Side-chain recognition of a Pseudomonas PAAR motif-containing protein by a minibinder

The site on this PAAR motif-containing protein from Pseudomonas posed a problem of mixed chemistry. Nonpolar side chains on its helices and strands lay among charged residues and exposed backbone groups, so a binder had to cover greasy surface while accommodating polar neighbours. Every structure and binding outcome described here was computed, not measured.

Target sequence: MKGSQQAPYTNEASSELLSTLDKSPFTDRQLAEFSEEAVALIRQQQVHRKAHPAVAIFRLATDGSETRDGGVIQQGTTPLEITLENGQCVRVARVGDCAKYPDGSTAQIMTGAGQDNDHLALVGSLLSNGDQIINTPQAIGMFVLHDGISMKDDFLPVVEG

Starting binder sequence: MRTVRLSEDFRFDDEEEVEEFIDALRDAGFDLDPDEIRRNANQYVAIFKIDFPNFLIAFLARR

In silico complex, binder last:
């Protein structure tokens, strides 16, 4: 998968990024301000993350995500928008939303995060013409795969020809 | 359809959103006191962005 100036983010995950996903971001000062119940949840999740560290990410595809064969996702239909670093908002797409190509043709997104996740489109989603979403303009919306915990069968399923 | 925006500093600013979050947590089997979440909603958003990002993303997208 390949980043670009307009959509620089992919599913590539360095060891540094993955280790960040496994760490609590809270300082001791912040933890002291949290309720006992919140701190207990954080501690429980630290134990869980040590047993099941992050091994992969799947970023949400949005308006402006690009496809391998030159399409661009447009007019996403989910209620979810993501605010970019420059202040612009992009709408998350889902299965059934379209890529638009320079020749004016379109293709539909066919795979995504699955039914339990409202069929959200992802970097890696397949299109009806055999194309694939390869990047996204946003960094913060993602699904995380943890070692030893499977995604459901309809999460980015293999589409057989 | 009600638009929901996710950002680095996302927080609930509507009591109805907090109640929807509480309902979603209960449905997913989290054993958390609703009054605790009401008092500390933004702490729980911060926790969930890090510890339960898959749940938070799915929750926000359903609305």
């Amino acid at each position: 998968m390949k980043g670009s100036q307009q959509a620089p983010y992919t599913n590539e995950a360095s060891s540094e990024l993955l280790s960040t996903l496994d760490k609590s971001p809270f300082t001791d000062r912040q933890l002291a301000e949290f309720s006992e119940e919140a701190v207990a949840l954080i501690r429980q999740q630290q134990v869980h993350r040590k047993a099941h560290p992050a091994v992969a990410i799947f970023r949400l595809a949005t308006d402006g995500s690009e496809t391998r064969d030159g399409g661009v996702i447009q007019q996403g239909t989910t209620p979810l928008e993501i605010t970019l670093e420059n202040g612009q908002c992009v709408r998350v797409a889902r299965v059934g939303d379209c890529a638009k190509y320079p020749d004016g043709s379109t293709a539909q997104i066919m795979t995504g995060a699955g039914q339990d996740n409202d069929h959200l489109a992802l970097v890696g989603s397949l299109l009806s013409n055999g194309d694939q979403i390869i990047n996204t303009p946003q960094a913060i919306g993602m699904f995380v795969l943890h070692d030893g915990i499977s995604m459901k069968d309809d999460f980015l399923p293999v589409v057989e020809g | 359809m009600r638009t929901v925006r996710l950002s680095e500093d996302f927080r609930f600013d509507d009591e109805e959103e907090v109640e929807e979050f509480i309902d979603a947590l209960r449905d997913a089997g989290f054993d958390l006191d609703p009054d605790e979440i009401r008092r500390n909603a933004n702490q729980y958003v911060a926790i969930f962005k890090i510890d339960f990002p898959n749940f938070l993303i799915a929750f926000l997208a359903r609305r």

Each trial made one or more replacements in the template, the best design up to that point.

Trial 1. Replacing Pro53 with Arg brought a predicted gain in complex formation. The proline, in the binder's third helix, had only grazed target Met142 and Val144, whereas arginine lay against Met142. Its longer side chain plausibly covered more of the methionine, although binder Pro8's predecessor at that position, Glu8, eased away from target Ile140. The variant became the template.

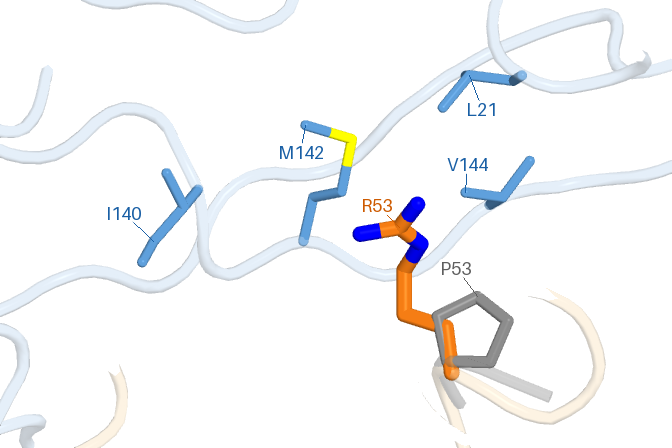
Pro53 to Arg near target Met142 and Val144, with the old side chain gray, the new one orange and target residues blue. In every panel, a dashed line is a polar contact in that particular model; only those that persist from model to model count as bonds in the text.

Trial 2. The variant combining Thr3 to Ile, Glu8 to Pro and Arg63 to Gln was predicted to bind more tightly than the template. Ile3 kept the contact with target Glu81 and exchanged a hydrogen bond to target Arg91 for packing against it. Binder positions 8 and 63 remained marginal to the interface. No replacement could be credited individually, and all three were carried forward.

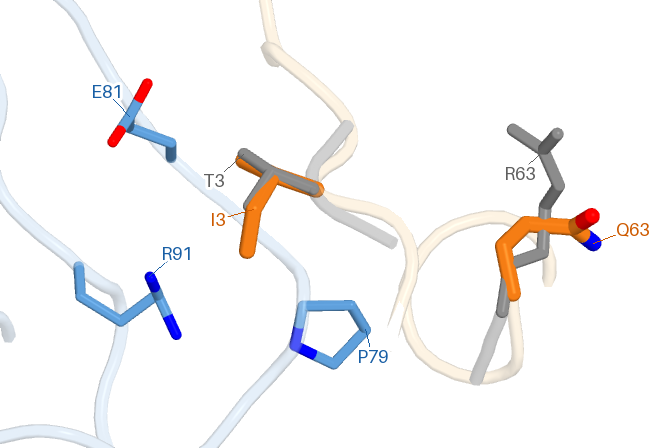
Thr3 to Ile and Arg63 to Gln, with target Pro79, Glu81 and Arg91.

Trial 3. Relative to the template, Phe59 to Leu made a poorer predicted binder. Neither side chain made lasting contact with the target, so the interface offered no clear explanation. The ring may have supported the binder's own fold, and it was retained.

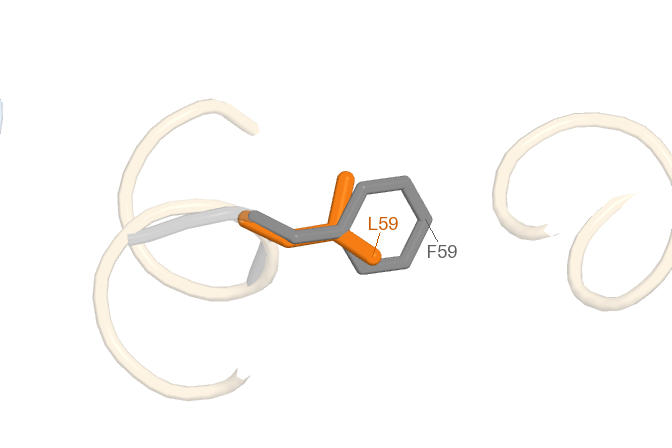
Phe59 to Leu, with no target residue near enough to draw.

Trial 4. For Glu15 to Pro, the computed consequence was a gain in binding. This position in the first helix stood clear of the target before and after. Elsewhere, binder Pro8 settled against target Ile140, and binder Asp33 no longer lay near the like charge of target Glu37. That charge relief had also accompanied the loss in trial 3, so the cause remained uncertain. Pro15 entered the template.

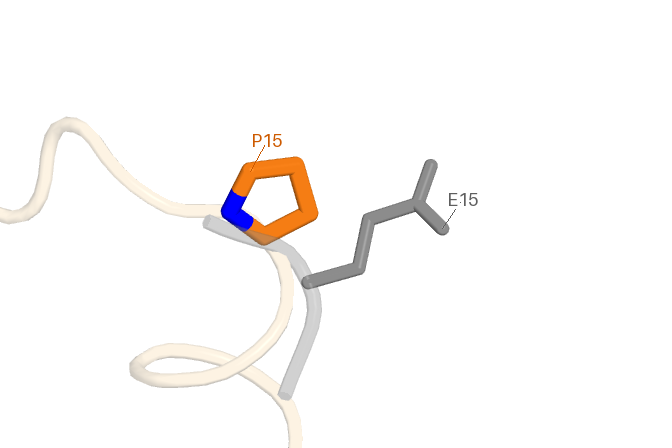
Glu15 to Pro, with no target residue in drawing range.

Trial 5. Taken alone, Ile47 to Phe was expected to bind far less tightly than the template. From the second helix, isoleucine had fitted among target Phe26, Ala38, Leu41 and Ile42, but the variant could not be placed reliably on the target. This nonpolar pocket probably lacked room for a rigid ring. Ile47 stayed.

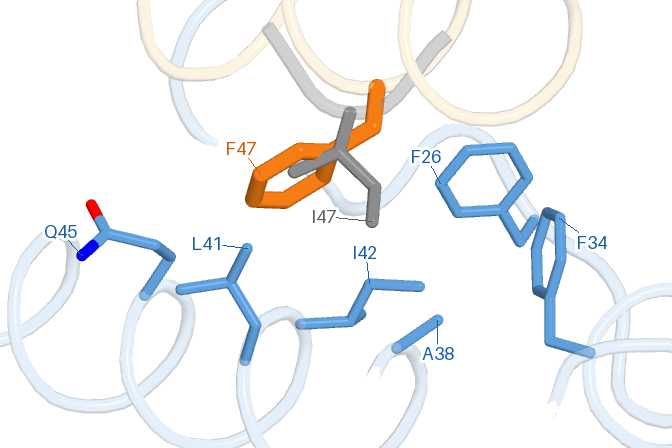
Ile47 to Phe among target Phe26, Ala38, Leu41 and Ile42.

Trial 6. Together, Ala46 to Gln, Ile50 to His and Asp51 to Ser made a predicted binder about equivalent to the template. Gln46 still met target Phe26. His50 kept the contact with target Pro25, reached Leu21, and hydrogen-bonded to the backbone of Leu21 and Lys23. Ser51 remained against target Gln45 but gave up the salt bridge to Arg49. Gains and losses may have cancelled, and the template was unchanged.

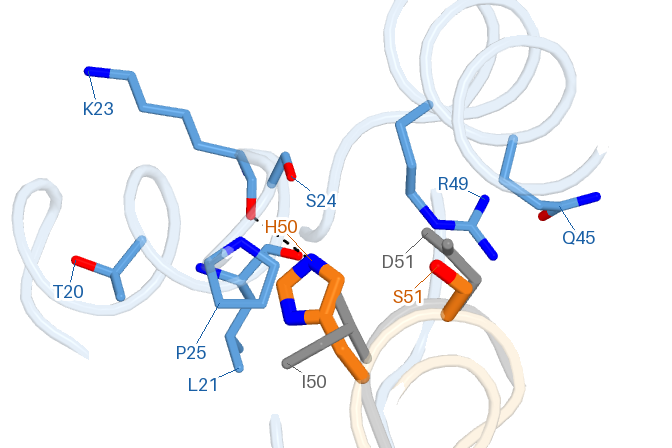
Ile50 to His and Asp51 to Ser, with target Leu21, Lys23, Pro25, Gln45 and Arg49.

Trial 7. Tyr44 to Arg brought a large predicted loss in complex formation. Tyrosine, in the second helix, had covered target Ala38 and Leu41 and hydrogen-bonded to the Ala38 backbone. With arginine, no dependable model of the complex emerged. A flexible, charged chain was presumably a poor substitute for a ring on this nonpolar patch, and Tyr44 was kept.

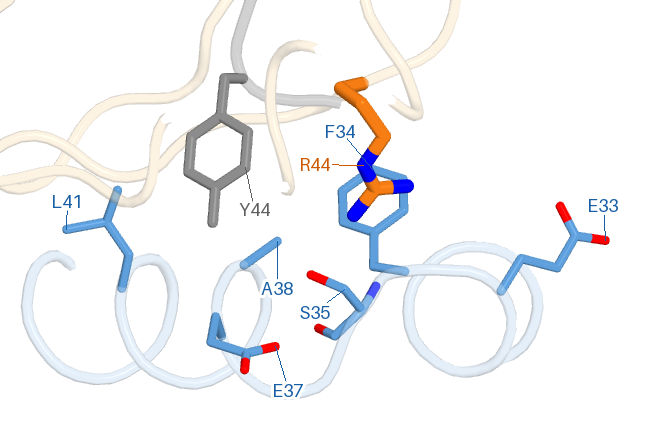
Tyr44 to Arg, overlaid on the template's pose, near target Glu37, Ala38 and Leu41.

Trial 8. The Phe52 to Ile variant was modelled as binding far more weakly than the template. Phenylalanine, in the loop before the third helix, had spanned target Leu41 and Gln45, while isoleucine reached only Gln45. Binder Pro8 and Ala61 also lost their respective packing against target Ile140 and Leu80. Nonpolar character without the ring's reach seemed insufficient, and the replacement was dropped.

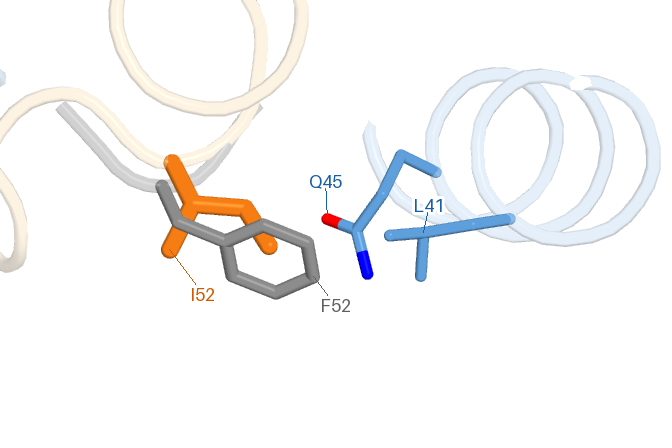
Phe52 to Ile beside target Leu41 and Gln45.

Trial 9. Relative to the template, Asn54 to Val with Gln63 to Leu made a far poorer predicted binder. Asparagine had rested on target Phe143 and hydrogen-bonded to the Val144 backbone. Valine, whose side chain cannot form that bond, held no lasting contact. Leu63 met target Pro79, but the binder shifted and its Asp51 lost the salt bridge to target Arg49. Removal of the amide was a plausible cause, though not tested separately. Neither replacement was kept.

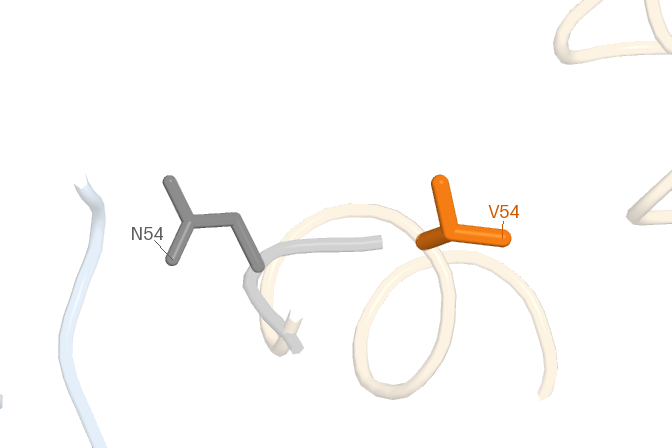
Asn54 to Val, with the earlier binder laid onto the new pose and no target residue close enough to show.

Trial 10. The computed consequence of Asp51 to Phe with Arg62 to Lys was a gain in complex formation. At the end of the second helix, Phe51 surrendered the salt bridge to target Arg49 but lay against Ser24, Ile42 and Gln46 as well as Gln45, and its backbone hydrogen-bonded to Arg49. Lys62 preserved arginine's contacts with target Asp118 and the Asp116 backbone. Broader burial by the ring was the likelier explanation, but the replacements were tested only as a pair. Both joined the template.

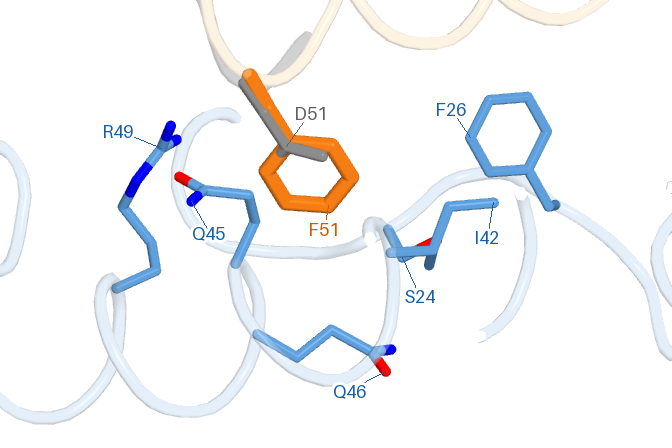
Asp51 to Phe among target Ser24, Ile42, Gln45, Gln46 and Arg49.

Trial 11. On its own, Tyr44 to Asn was predicted to weaken binding greatly. The variant had no trustworthy placement on the target. Asparagine could offer hydrogen bonds but probably could not cover target Ala38 and Leu41 as tyrosine had. Together with trial 7, this suggested a need for the aromatic surface, and the template stood.

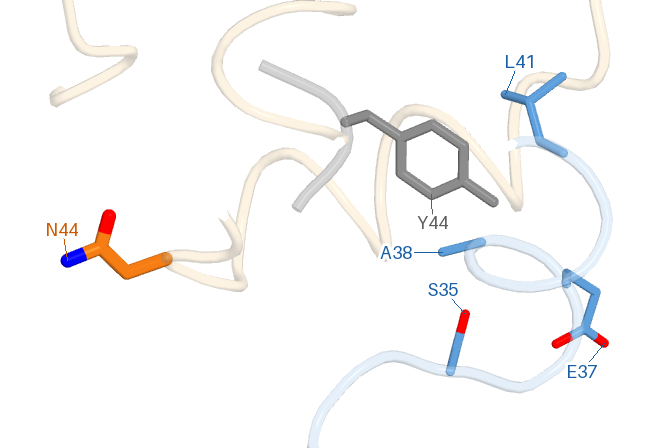
Tyr44 to Asn, overlaid on the template's pose, near target Ala38 and Leu41.

Trial 12. Compared with the template, Phe51 to Leu with Arg53 to Pro gave a much poorer modelled binder. Leucine retained target Ile42 and Gln45 but no longer reached Ser24 or Gln46, and proline gave up the packing against target Met142. The second replacement undid trial 1, so the loss could not be assigned to the missing ring alone. Both were discarded.

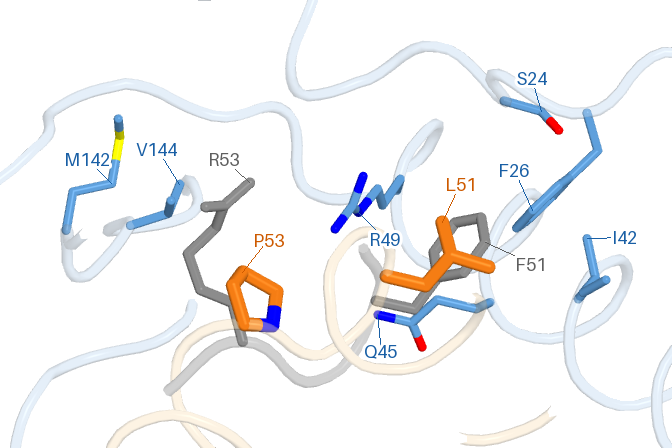
Phe51 to Leu and Arg53 to Pro, with target Ser24, Ile42, Gln45, Arg49 and Met142.

Trial 13. Ala61 to Tyr produced a large loss in predicted binding. Alanine, in the third helix, had sat against target Leu80 and Leu120. Tyrosine added contacts with target Thr78, Pro79 and Asp118 and a hydrogen bond to Arg94. However, binder Ala58 parted from target Asn117, and binder Lys62 lost its bond to the target Asp116 backbone. The added bulk may have unseated the helix, and Ala61 remained.

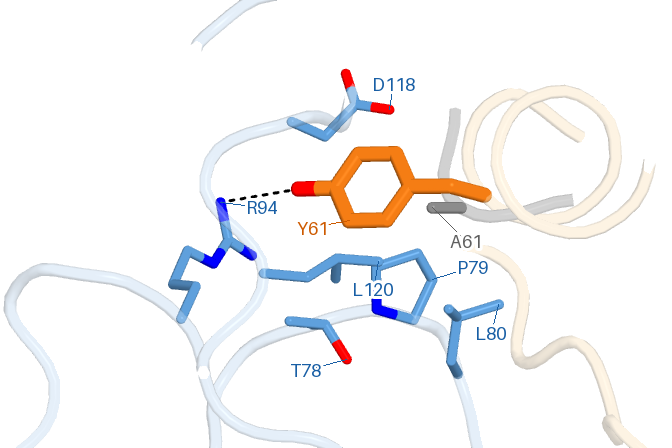
Ala61 to Tyr among target Pro79, Leu80, Arg94, Asp118 and Leu120.

Trial 14. The variant carrying Leu6 to Lys and Ile57 to Arg was expected to bind far less tightly than the template. Leu6 had paired backbone to backbone with target Glu81 and leaned on Ile82. Lysine merely brushed Glu81, and binder Met1 and Ile3 also lost contacts. Ile57 had covered target Met142 and Phe143, whereas arginine bonded to the Met142 backbone and lay among Leu60, Leu120 and Phe143. Broken pairing, a charge in nonpolar surroundings, or both could have been responsible. Neither replacement was adopted.

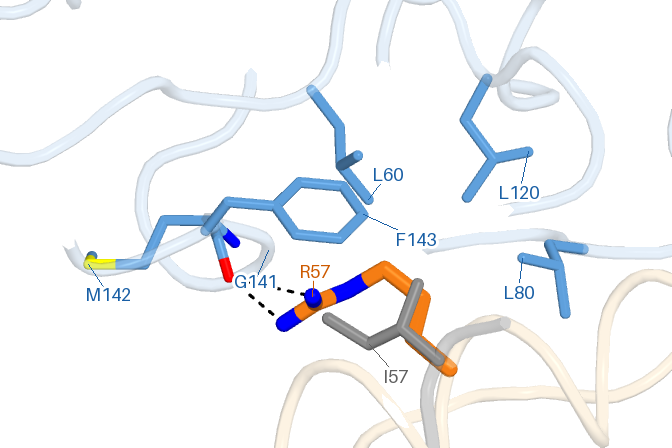
Ile57 to Arg among target Leu60, Leu120, Met142 and Phe143.

Trial 15. Relative to the template, Glu36 to Asp made a roughly equivalent predicted binder. From the second helix, both acids hydrogen-bonded to target Ser35 and lay against the like-charged Glu37. Shortening the side chain apparently left that balance intact, and Glu36 was retained.

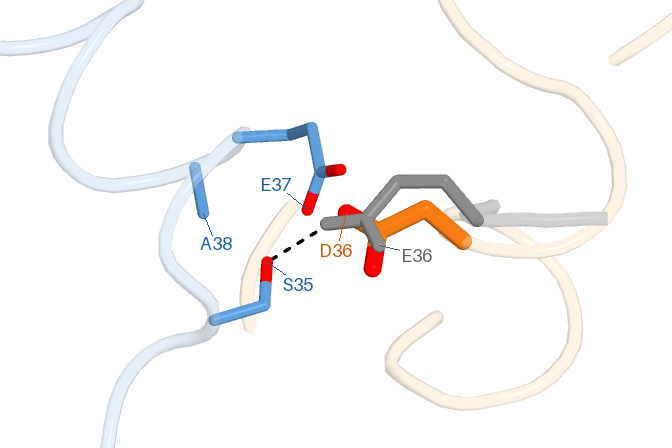
Glu36 to Asp beside target Ser35, Glu37 and Ala38.

Trial 16. For Ala61 to His, the computed consequence was a large loss in complex formation. Histidine kept target Leu120, reached Thr78 and Pro79 and hydrogen-bonded to Asp118, but left Leu80. Binder Ile3 also parted from target Pro79. As with tyrosine, new contacts seemed not to repay the cost of crowding, and the replacement was rejected.

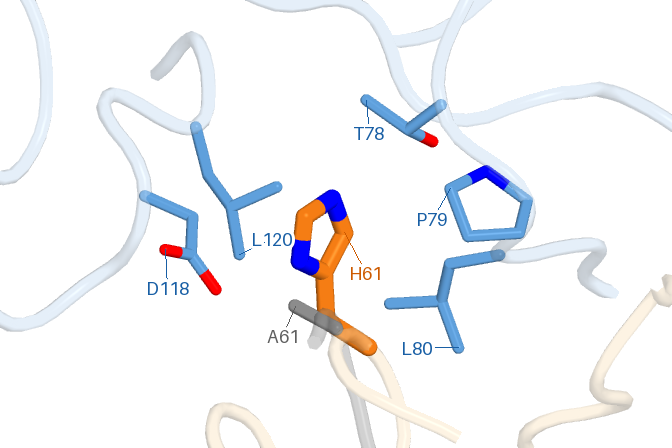
Ala61 to His among target Thr78, Pro79, Leu80, Asp118 and Leu120.

The best design was the template established in trial 10, which was predicted to bind far better than the start and had a confidently modelled interface. It carried Thr3 to Ile, Glu8 to Pro, Glu15 to Pro, Asp51 to Phe, Pro53 to Arg, Arg62 to Lys and Arg63 to Gln.

Final binder sequence: MRIVRLSPDFRFDDPEEVEEFIDALRDAGFDLDPDEIRRNANQYVAIFKIFFRNFLIAFLAKQ

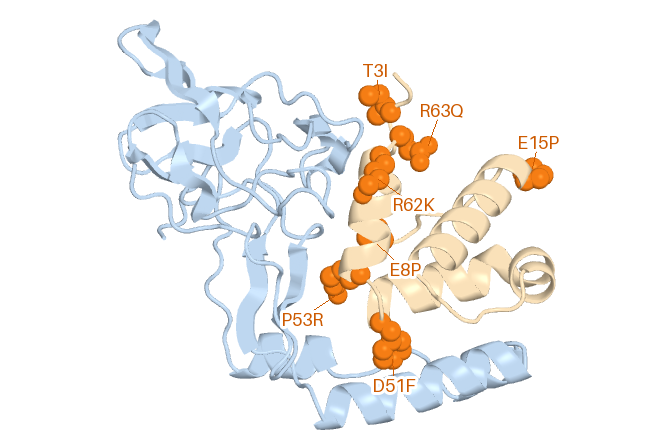
The final complex, with the target pale blue, the binder pale orange and side chains differing from the start as orange spheres.

The predictions favored closely fitted, largely nonpolar side chains along the target helix bearing Ala38, Leu41, Ile42 and Gln45. The binder supplied these as aromatic Tyr44, branched Ile47, aromatic Phe52 and, on evidence from paired replacements, Phe51. Against target Met142 to Val144, the models favored a long Arg53 over proline and, less certainly, a hydrogen-bonding Asn54 and a nonpolar Ile57. The preferred design also kept backbone pairing from binder Val4 and Leu6 to target Pro79 and Glu81, and a small Ala61 against target Leu80 and Leu120.

The predictions disfavored extra bulk at binder positions 47 and 61, removal of the rings at 44, 52 and 59, and positive charges introduced together at 6 and 57. They appeared to reward a side chain's fit to the available space more than the addition of contacts.